# Reshaping a minibinder against a KaiB domain-containing protein

Let's begin with the surface our binder covers. On this KaiB domain-containing protein from Magnetospirillum, a helix, a leucine-bearing loop and a strand form a largely hydrophobic patch, with polar groups along its edge.

Here is the target: MSGKFELYVAGGAINSQTARRNLETAMARMNGGGEVEVIDVLADPKRALAAGILLTPALVRRQPKPVGMLLGTLTDHEVLLAFIRPADTP

And here is the starting minibinder, 91 residues long: MSEKEDLIRFIKKLMKKHKITYDPKISKHLQKFVEKLEETEDDEDLEDVVEEAINDMRDFARKNNLPVDVDSFKKQLERILRMFRELKKSQ

Predicted starting complex, target first:
């Protein structure tokens, strides 16, 4: 089953732009690695606080369980691919 | 309950929720911030304590080349404080 992810960013901050680009690249290489919603903590602070996000950029994996988070620019491509890989994908 | 106690409780809850996924250096630094808040008297300027914590986090991130947005951290803490203050006025 495809995963569900949330990427928390801070507007146009360079680290947030880098994380967003790296995530998009990784999702494209996985050919449908899951659903991604991007949340700008500057535009939607209540949602970011409810999710427990104090530092950005942060990628939260809601599915598959367990819930996880990667902090920073997501530059380690192998770590990112492993994090977003669907549990049942061979 | 004071604004300080509410903030401490909220931050501790966030740290427990994400403890396994935070970098150990960041987790340690956030724990130091909570300890400073716990040591602050209720009559002290909480905004000054928060500002010191933000500056400490900025220095920590710079020295350790951590790719995080410290300005967003500042804004999140300021919003939490404002939120607790508004709740108390409406009681």
């Amino acid at each position: 089953m495809s995963g569900k992810f949330e990427l928390y960013v801070a507007g146009g901050a360079i680290n947030s732009q880098t994380a967003r680009r790296n995530l998009e690249t990784a999702m494209a290489r996985m050919n449908g690695g899951g659903e991604v919603e991007v949340i700008d903590v500057l535009a939607d602070p209540k949602r970011a606080l409810a999710a427990g996000i104090l530092l950005t950029p942060a990628l939260v994996r809601r599915q598959p369980k367990p819930v996880g988070m990667l902090l920073g620019t997501l530059t380690d491509h192998e770590v990112l691919l492993a994090f977003i890989r669907p549990a049942d994908t061979p | 309950m004071s604004e300080k106690e509410d903030l401490i409780r909220f931050i501790k809850k966030l740290m427990k929720k994400h403890k396994i996924t935070y970098d150990p250096k960041i987790s340690k630094h956030l724990q130091k911030f909570v300890e400073k808040l716990e040591e602050t008297e209720d009559d002290e300027d909480l905004e000054d304590v928060v500002e010191e914590a933000i500056n400490d986090m900025r220095d920590f991130a710079r020295k350790n080349n951590l790719p995080v947005d410290v300005d967003s951290f500042k804004k999140q803490l300021e919003r939490i404080l404002r939120m607790f203050r508004e709740l108390k006025k409406s009681q």

The binder meets this surface mainly through helix 1, helix 4 and the loop leading into helix 4. Nothing here is measured at the bench: the structures and all effects on binding are a model's predictions. At each step, a script mutates the best design so far, which I'll call the template.

## Step 1: P67G

P67G is predicted to strengthen binding to the target. In the loop before helix 4, Pro67 rests against the target's Thr73. Glycine only brushes that area, and the binder's Val68 loses its contact with target Leu71. Added packing doesn't explain the gain, so perhaps a more flexible backbone lets the loop settle better. Gly67 goes into the template.

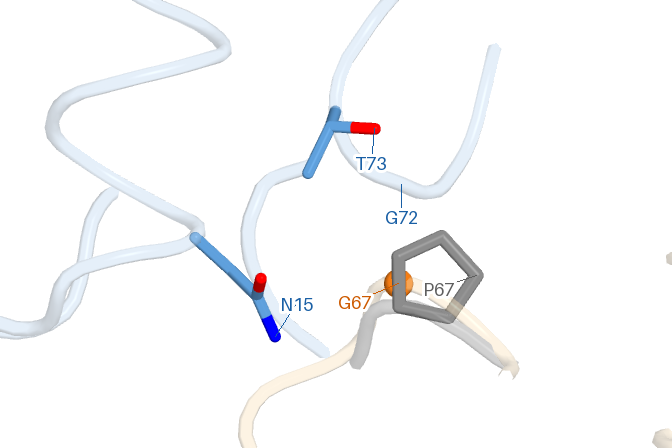
P67G beside target Asn15, Gly72 and Thr73, with the old side chain in gray, the new residue in orange and the target's residues in blue. Dashes in these pictures mark polar contacts in a single prediction; only those that persist from model to model count as bonds in the text.

## Step 2: V68L and F73M

Predicted binding for the V68L and F73M variant seems stronger than for the template. Loop residue 68 keeps its backbone hydrogen bond to target Asn15. On helix 4, Met73 holds on to target Leu54 but gives up Leu55, while the binder's Phe10 and Leu77 both gain contact with Leu54. A flexible methionine may let its neighbors close around that leucine, though we can't separate the mutations. We keep both.

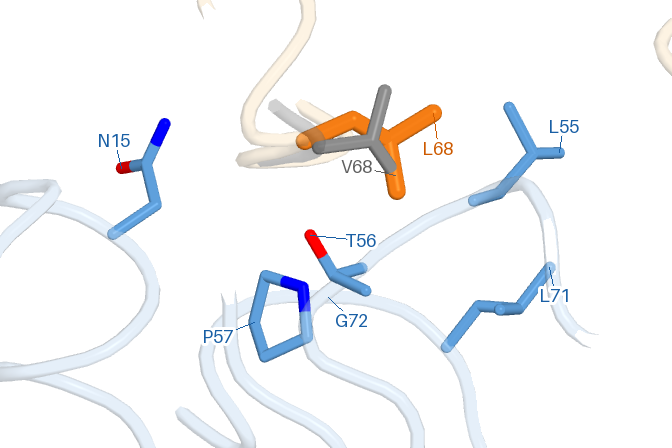
V68L with target Asn15, Leu55, Thr56 and Leu71.

## Step 3: L14I and D69Y

From what the model says, L14I with D69Y likely diminishes binding severely. In the template, Leu14 on helix 1 lies against target Gly52 and Leu54, and loop residue Asp69 hydrogen-bonds with target Asn15, Ser16 and Thr56. The variant can't be placed reliably at all. A tyrosine ring plausibly overfills that polar site, but Ile14 may contribute. The template stays.

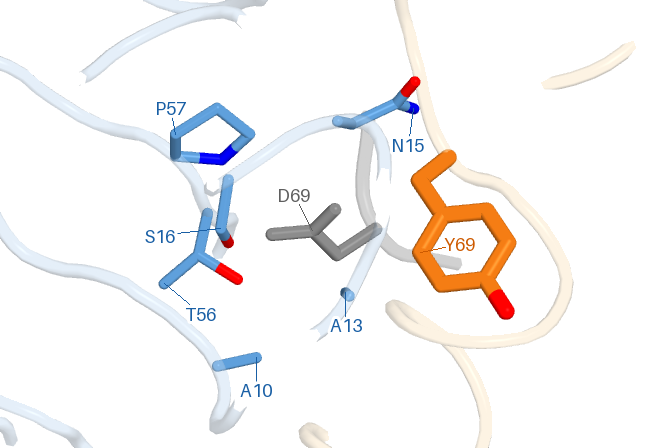
D69Y among target Ala10, Ala13, Asn15, Ser16 and Thr56.

## Step 4: H18F and I26P

H18F with I26P weakens predicted binding. His18, on helix 1, hydrogen-bonds to the target backbone at Ala51 and Gly52 and touches Met69; phenylalanine can't make those bonds and meets Ala50 instead. The binder's Phe10, Thr21 and Tyr22 lose contacts too. Residue 26 hardly reaches the target either way, but proline could distort helix 2, so either mutation may be responsible. We keep neither.

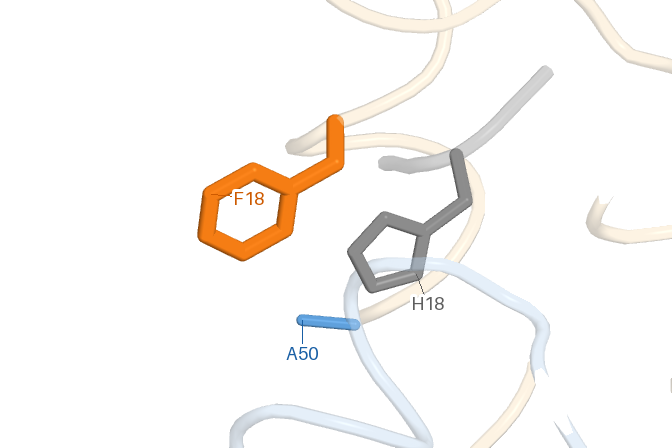
H18F near target Ala50, with the old binder laid onto the new pose.

## Step 5: G67T and M83Q

Computed binding strength for the G67T and M83Q variant seems far lower than for the template. Yet Thr67 adds hydrogen bonds and packing with target Thr73, so extra contacts are no guarantee. On helix 4, Gln83 keeps methionine's contacts with target Pro45 and Lys46 but loses Leu49. The cost may come from a stiffer loop, a polar amide beside a hydrophobic patch, or both. The pair is dropped.

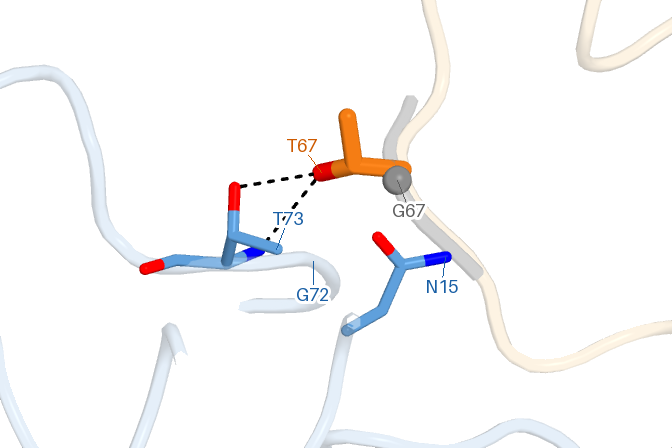
G67T beside target Asn15, Gly72 and Thr73.

## Step 6: D69I

According to the model, D69I likely diminishes binding drastically. No dependable pose emerges, and this time a single mutation is responsible. Isoleucine is branched and nonpolar, so I infer that it can't replace aspartate's side-chain hydrogen bonds around target Ser16 and Thr56. Asp69 stays.

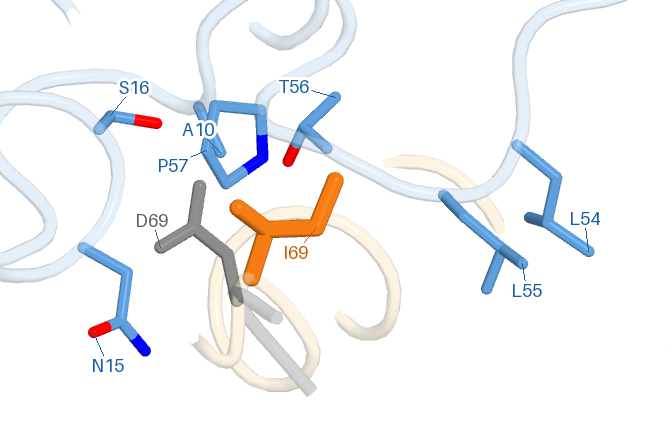
D69I laid onto the earlier design's pose, near target Asn15, Ser16 and Thr56.

## Step 7: T21Y and K25Q

T21Y with K25Q leaves predicted binding essentially unchanged. At the end of helix 1, Thr21 touches target Met69; tyrosine also covers Gly68 and hydrogen-bonds to the backbone of Val67. Residue 25, on helix 2, has no lasting target contact in either form. The contacts don't explain why the wider reach brings no gain, and the template stands.

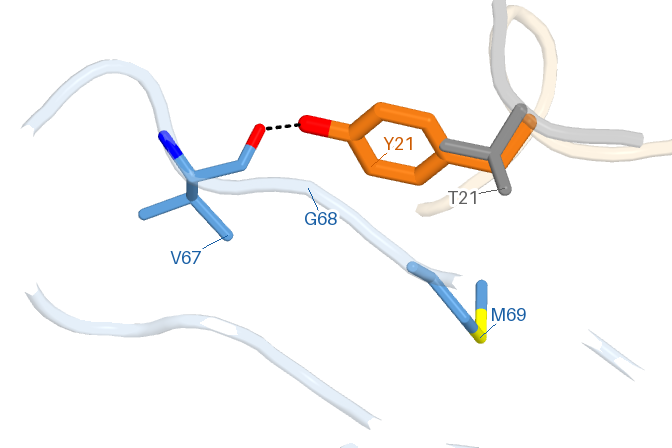
T21Y alongside target Val67, Gly68 and Met69.

## Step 8: H18Q and Q76L

Modelled binding strength for the H18Q and Q76L variant seems level with the template. Gln18 preserves the hydrogen bond to target Gly52 but lets go of Ala51 and Met69. On helix 4, Leu76 gives up glutamine's bond to the backbone of target Ile53 and adds packing against Pro45 and Ala48. Hydrophobic gains may be offsetting polar losses. Neither mutation is carried forward.

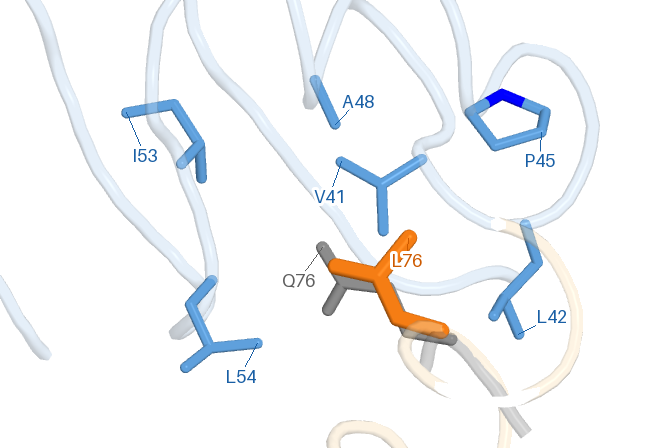
Q76L among target Val41, Pro45, Ala48, Ile53 and Leu54.

## Step 9: L68V and D69E

The model suggests that L68V with D69E likely diminishes binding. Val68 keeps the backbone bond to target Asn15 and picks up Leu55 and Leu71. Glu69 retains aspartate's hydrogen-bond partners, while its packing moves from target Ala10 to Asn15. Farther away, the binder's His18, Gln76 and Phe84 lose contacts, although Ile26 and Ile80 gain some. Perhaps the longer acid nudges the binder out of position, but its effect isn't isolated. We discard both.

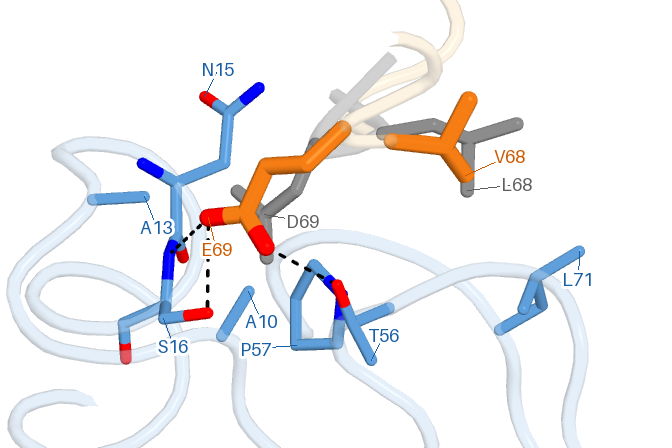
D69E and L68V with target Ala13, Asn15, Ser16, Thr56 and Leu71.

## Step 10: D69N and F84L

D69N with F84L greatly weakens predicted binding, leaving no trustworthy pose. Asparagine is about the size of aspartate, but it is neutral and turns a hydrogen-bond acceptor into a donor. That may suit the backbone at target Asn15 and Ser16 poorly. Still, Phe84 on helix 4 normally leans on target Leu49, so replacing it could also matter. The template is unchanged.

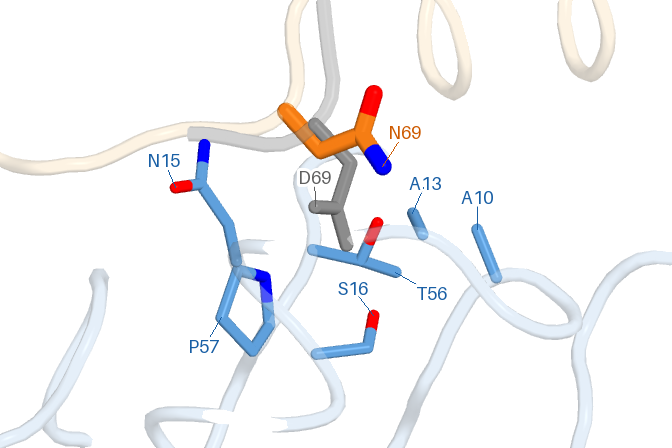
D69N among target Ala10, Ala13, Asn15, Ser16 and Thr56.

## Step 11: L14V and T21Y

Predicted binding strength for the L14V and T21Y variant seems higher than for the template. The smaller Val14 still meets target Gly52 and Leu54, and Tyr21 reaches Val67 as well as Met69. The binder's Lys13 now hydrogen-bonds to the target backbone at Leu49 and Ala50, while His18 loses its bond to target Gly52. T21Y brings no gain alongside K25Q, so valine may be helping helix 1 reseat, alone or with tyrosine. Both join the template.

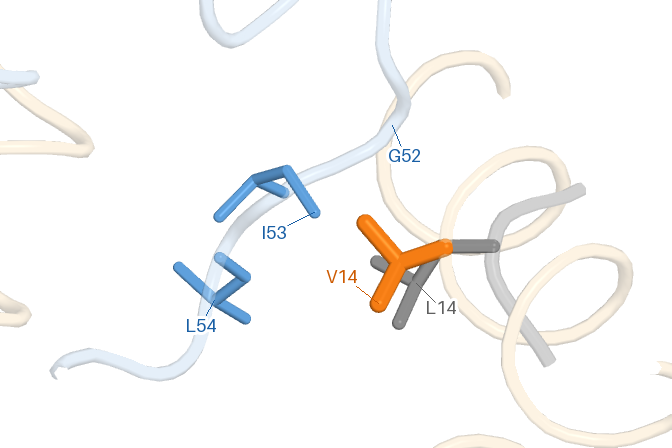
L14V against target Gly52, Ile53 and Leu54.

## Step 12: K13L

From what the model says, K13L likely has no real effect on binding. Leucine keeps the contact with target Gly52 but loses lysine's hydrogen bonds to Leu49 and Ala50. Those bonds are apparently worth little on balance, perhaps because water competes for them. Lys13 remains.

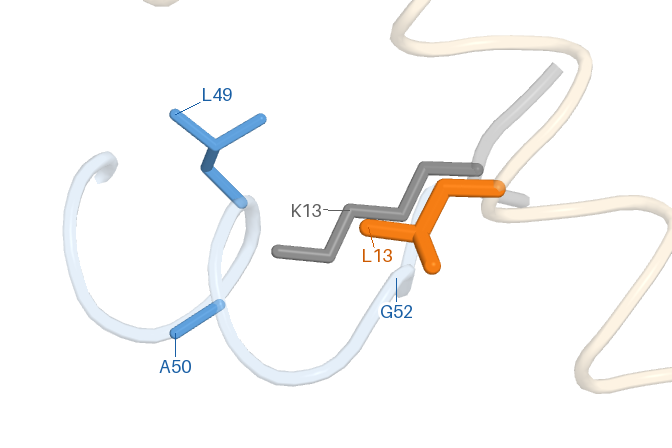
K13L beside target Leu49, Ala50 and Gly52.

## Step 13: H18M and Y21F

H18M with Y21F leaves computed binding about where it is. Met18 keeps histidine's current contact with target Leu71 and adds Met69. Phe21 lies across target Val67, Gly68 and Met69, much as tyrosine does, which suggests that the hydroxyl is dispensable here. We stay with the template.

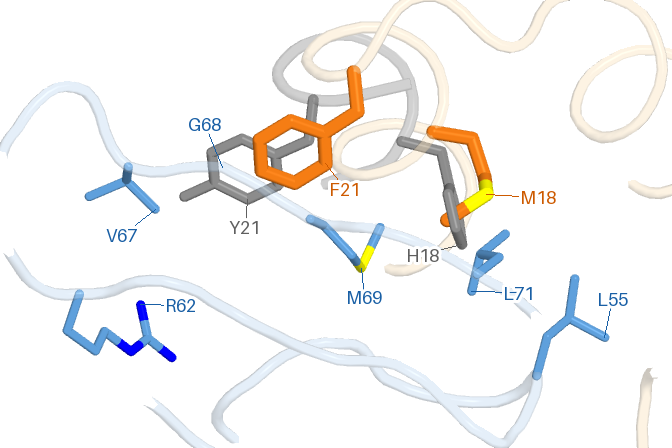
Y21F and H18M with target Val67, Gly68, Met69 and Leu71.

## Step 14: M73Y and K75R

Expected binding strength for the M73Y and K75R variant seems much lower than for the template. These helix 4 positions keep their target partners, Leu54 and Leu55 for residue 73 and Leu42 for residue 75, so the contacts offer no explanation. One guess is that tyrosine buries a hydroxyl among leucines, but arginine can't be cleared. Neither is kept.

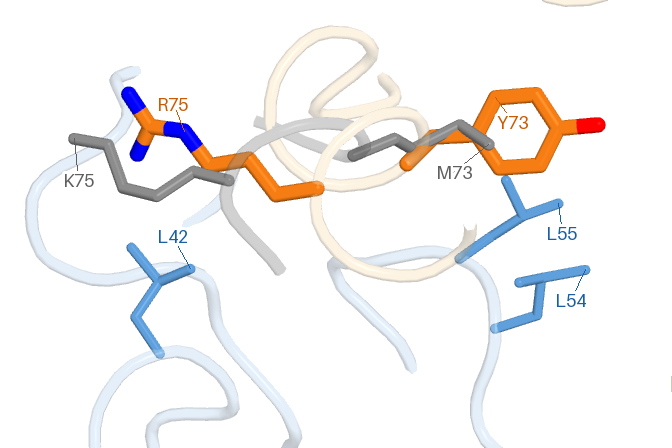
M73Y and K75R with target Leu42, Leu54 and Leu55.

## Step 15: H18N and M83L

Going by the model, H18N with M83L likely enhances binding. Asn18 trades histidine's contact with target Leu71 for Met69 and a hydrogen bond to the backbone of Gly52. Nearby, the binder's Lys17, Tyr21 and Tyr22 gain contacts, though a few are lost elsewhere. Leu83 covers target Pro45, Lys46 and Leu49 just as methionine does. A compact amide may seat helix 1 better while leucine keeps helix 4's contact hydrophobic. The credit goes to the pair, and we keep both.

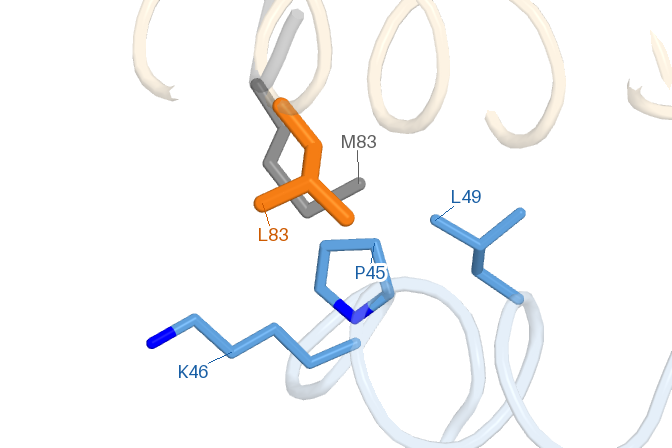
M83L against target Pro45, Lys46 and Leu49.

## Step 16: F10R and Y21I

F10R with Y21I sharply weakens predicted binding. Phe10 sits on target Leu49 and Leu54, whereas arginine finds no stable partner. Ile21 merely grazes target Met69, losing tyrosine's packing and its bond to Val67. Helix 1 thus loosens at both positions, plausibly because a charge suits leucines poorly and isoleucine lacks the ring's reach. We drop the pair.

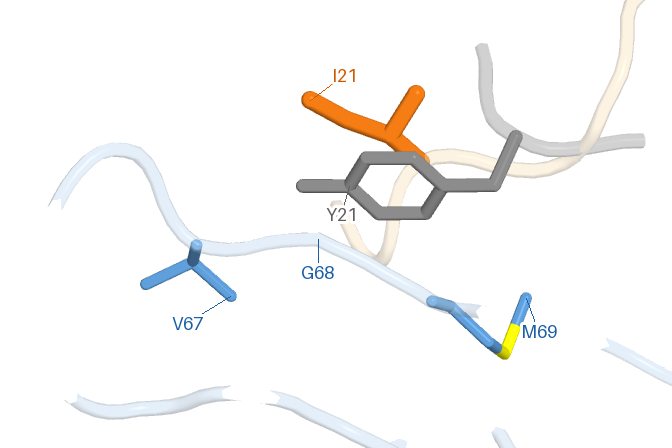
Y21I alongside target Val67, Gly68 and Met69.

## Step 17: Y21P and Q76Y

Modelled binding for the Y21P and Q76Y variant seems far weaker than for the template. Pro21 loses hold of target Val67, Gly68 and Met69. Tyr76 retains glutamine's contacts and adds packing with target Ala48 and Ile53, but the binder's Lys13 and Leu83 lose interactions with target Leu49. Proline may disturb the end of helix 1, or the new ring may crowd helix 4. The template stands.

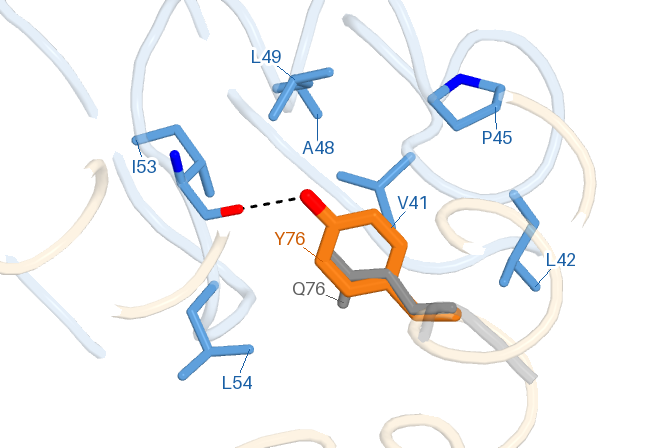
Q76Y among target Val41, Ala48, Leu49, Ile53 and Leu54.

## What this target wants from a binder

The best design overall carries L14V, H18N, T21Y, P67G, V68L, F73M and M83L. It is predicted to bind far better than the starting design, and its interface is modelled with confidence.

Here is its sequence: MSEKEDLIRFIKKVMKKNKIYYDPKISKHLQKFVEKLEETEDDEDLEDVVEEAINDMRDFARKNNLGLDVDSMKKQLERILRLFRELKKSQ

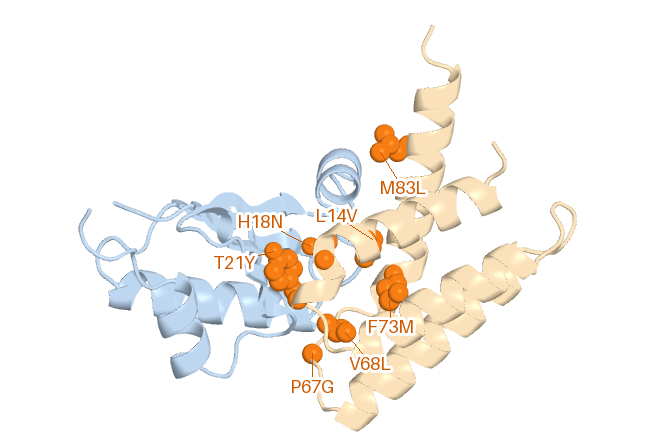
The whole final complex, with the target in pale blue, the binder in pale orange and the side chains that differ from the start as orange spheres.

So what do the predictions favor? Most clearly, they favor aspartate at binder position 69, hydrogen-bonded to target Ser16 and Thr56, with a flexible glycine nearby at 67. Of the replacements at 69, only glutamate preserves a reliable pose, which points to a need for an acid, preferably a short one.

They also favor hydrophobic cover for the target's leucines: the binder's Phe10, Val14, Met73 and Leu77 around target Leu54, and its Phe10, Ile80, Leu83 and Phe84 around target Leu49. At the margins, the binder's Asn18 and Gln76 bond to the target backbone, and an aromatic ring at 21 lies along the target's strand. There is some freedom here, since variants with leucine at 13 or 76, glutamine or methionine at 18, or phenylalanine at 21 hold level.

Above all, the predictions argue against losing the acid at 69. More tentatively, because these mutations come in pairs, they argue against charged or polar groups at 10, 73 and 83, proline within the helices, threonine at 67, phenylalanine at 18 and isoleucine at 21.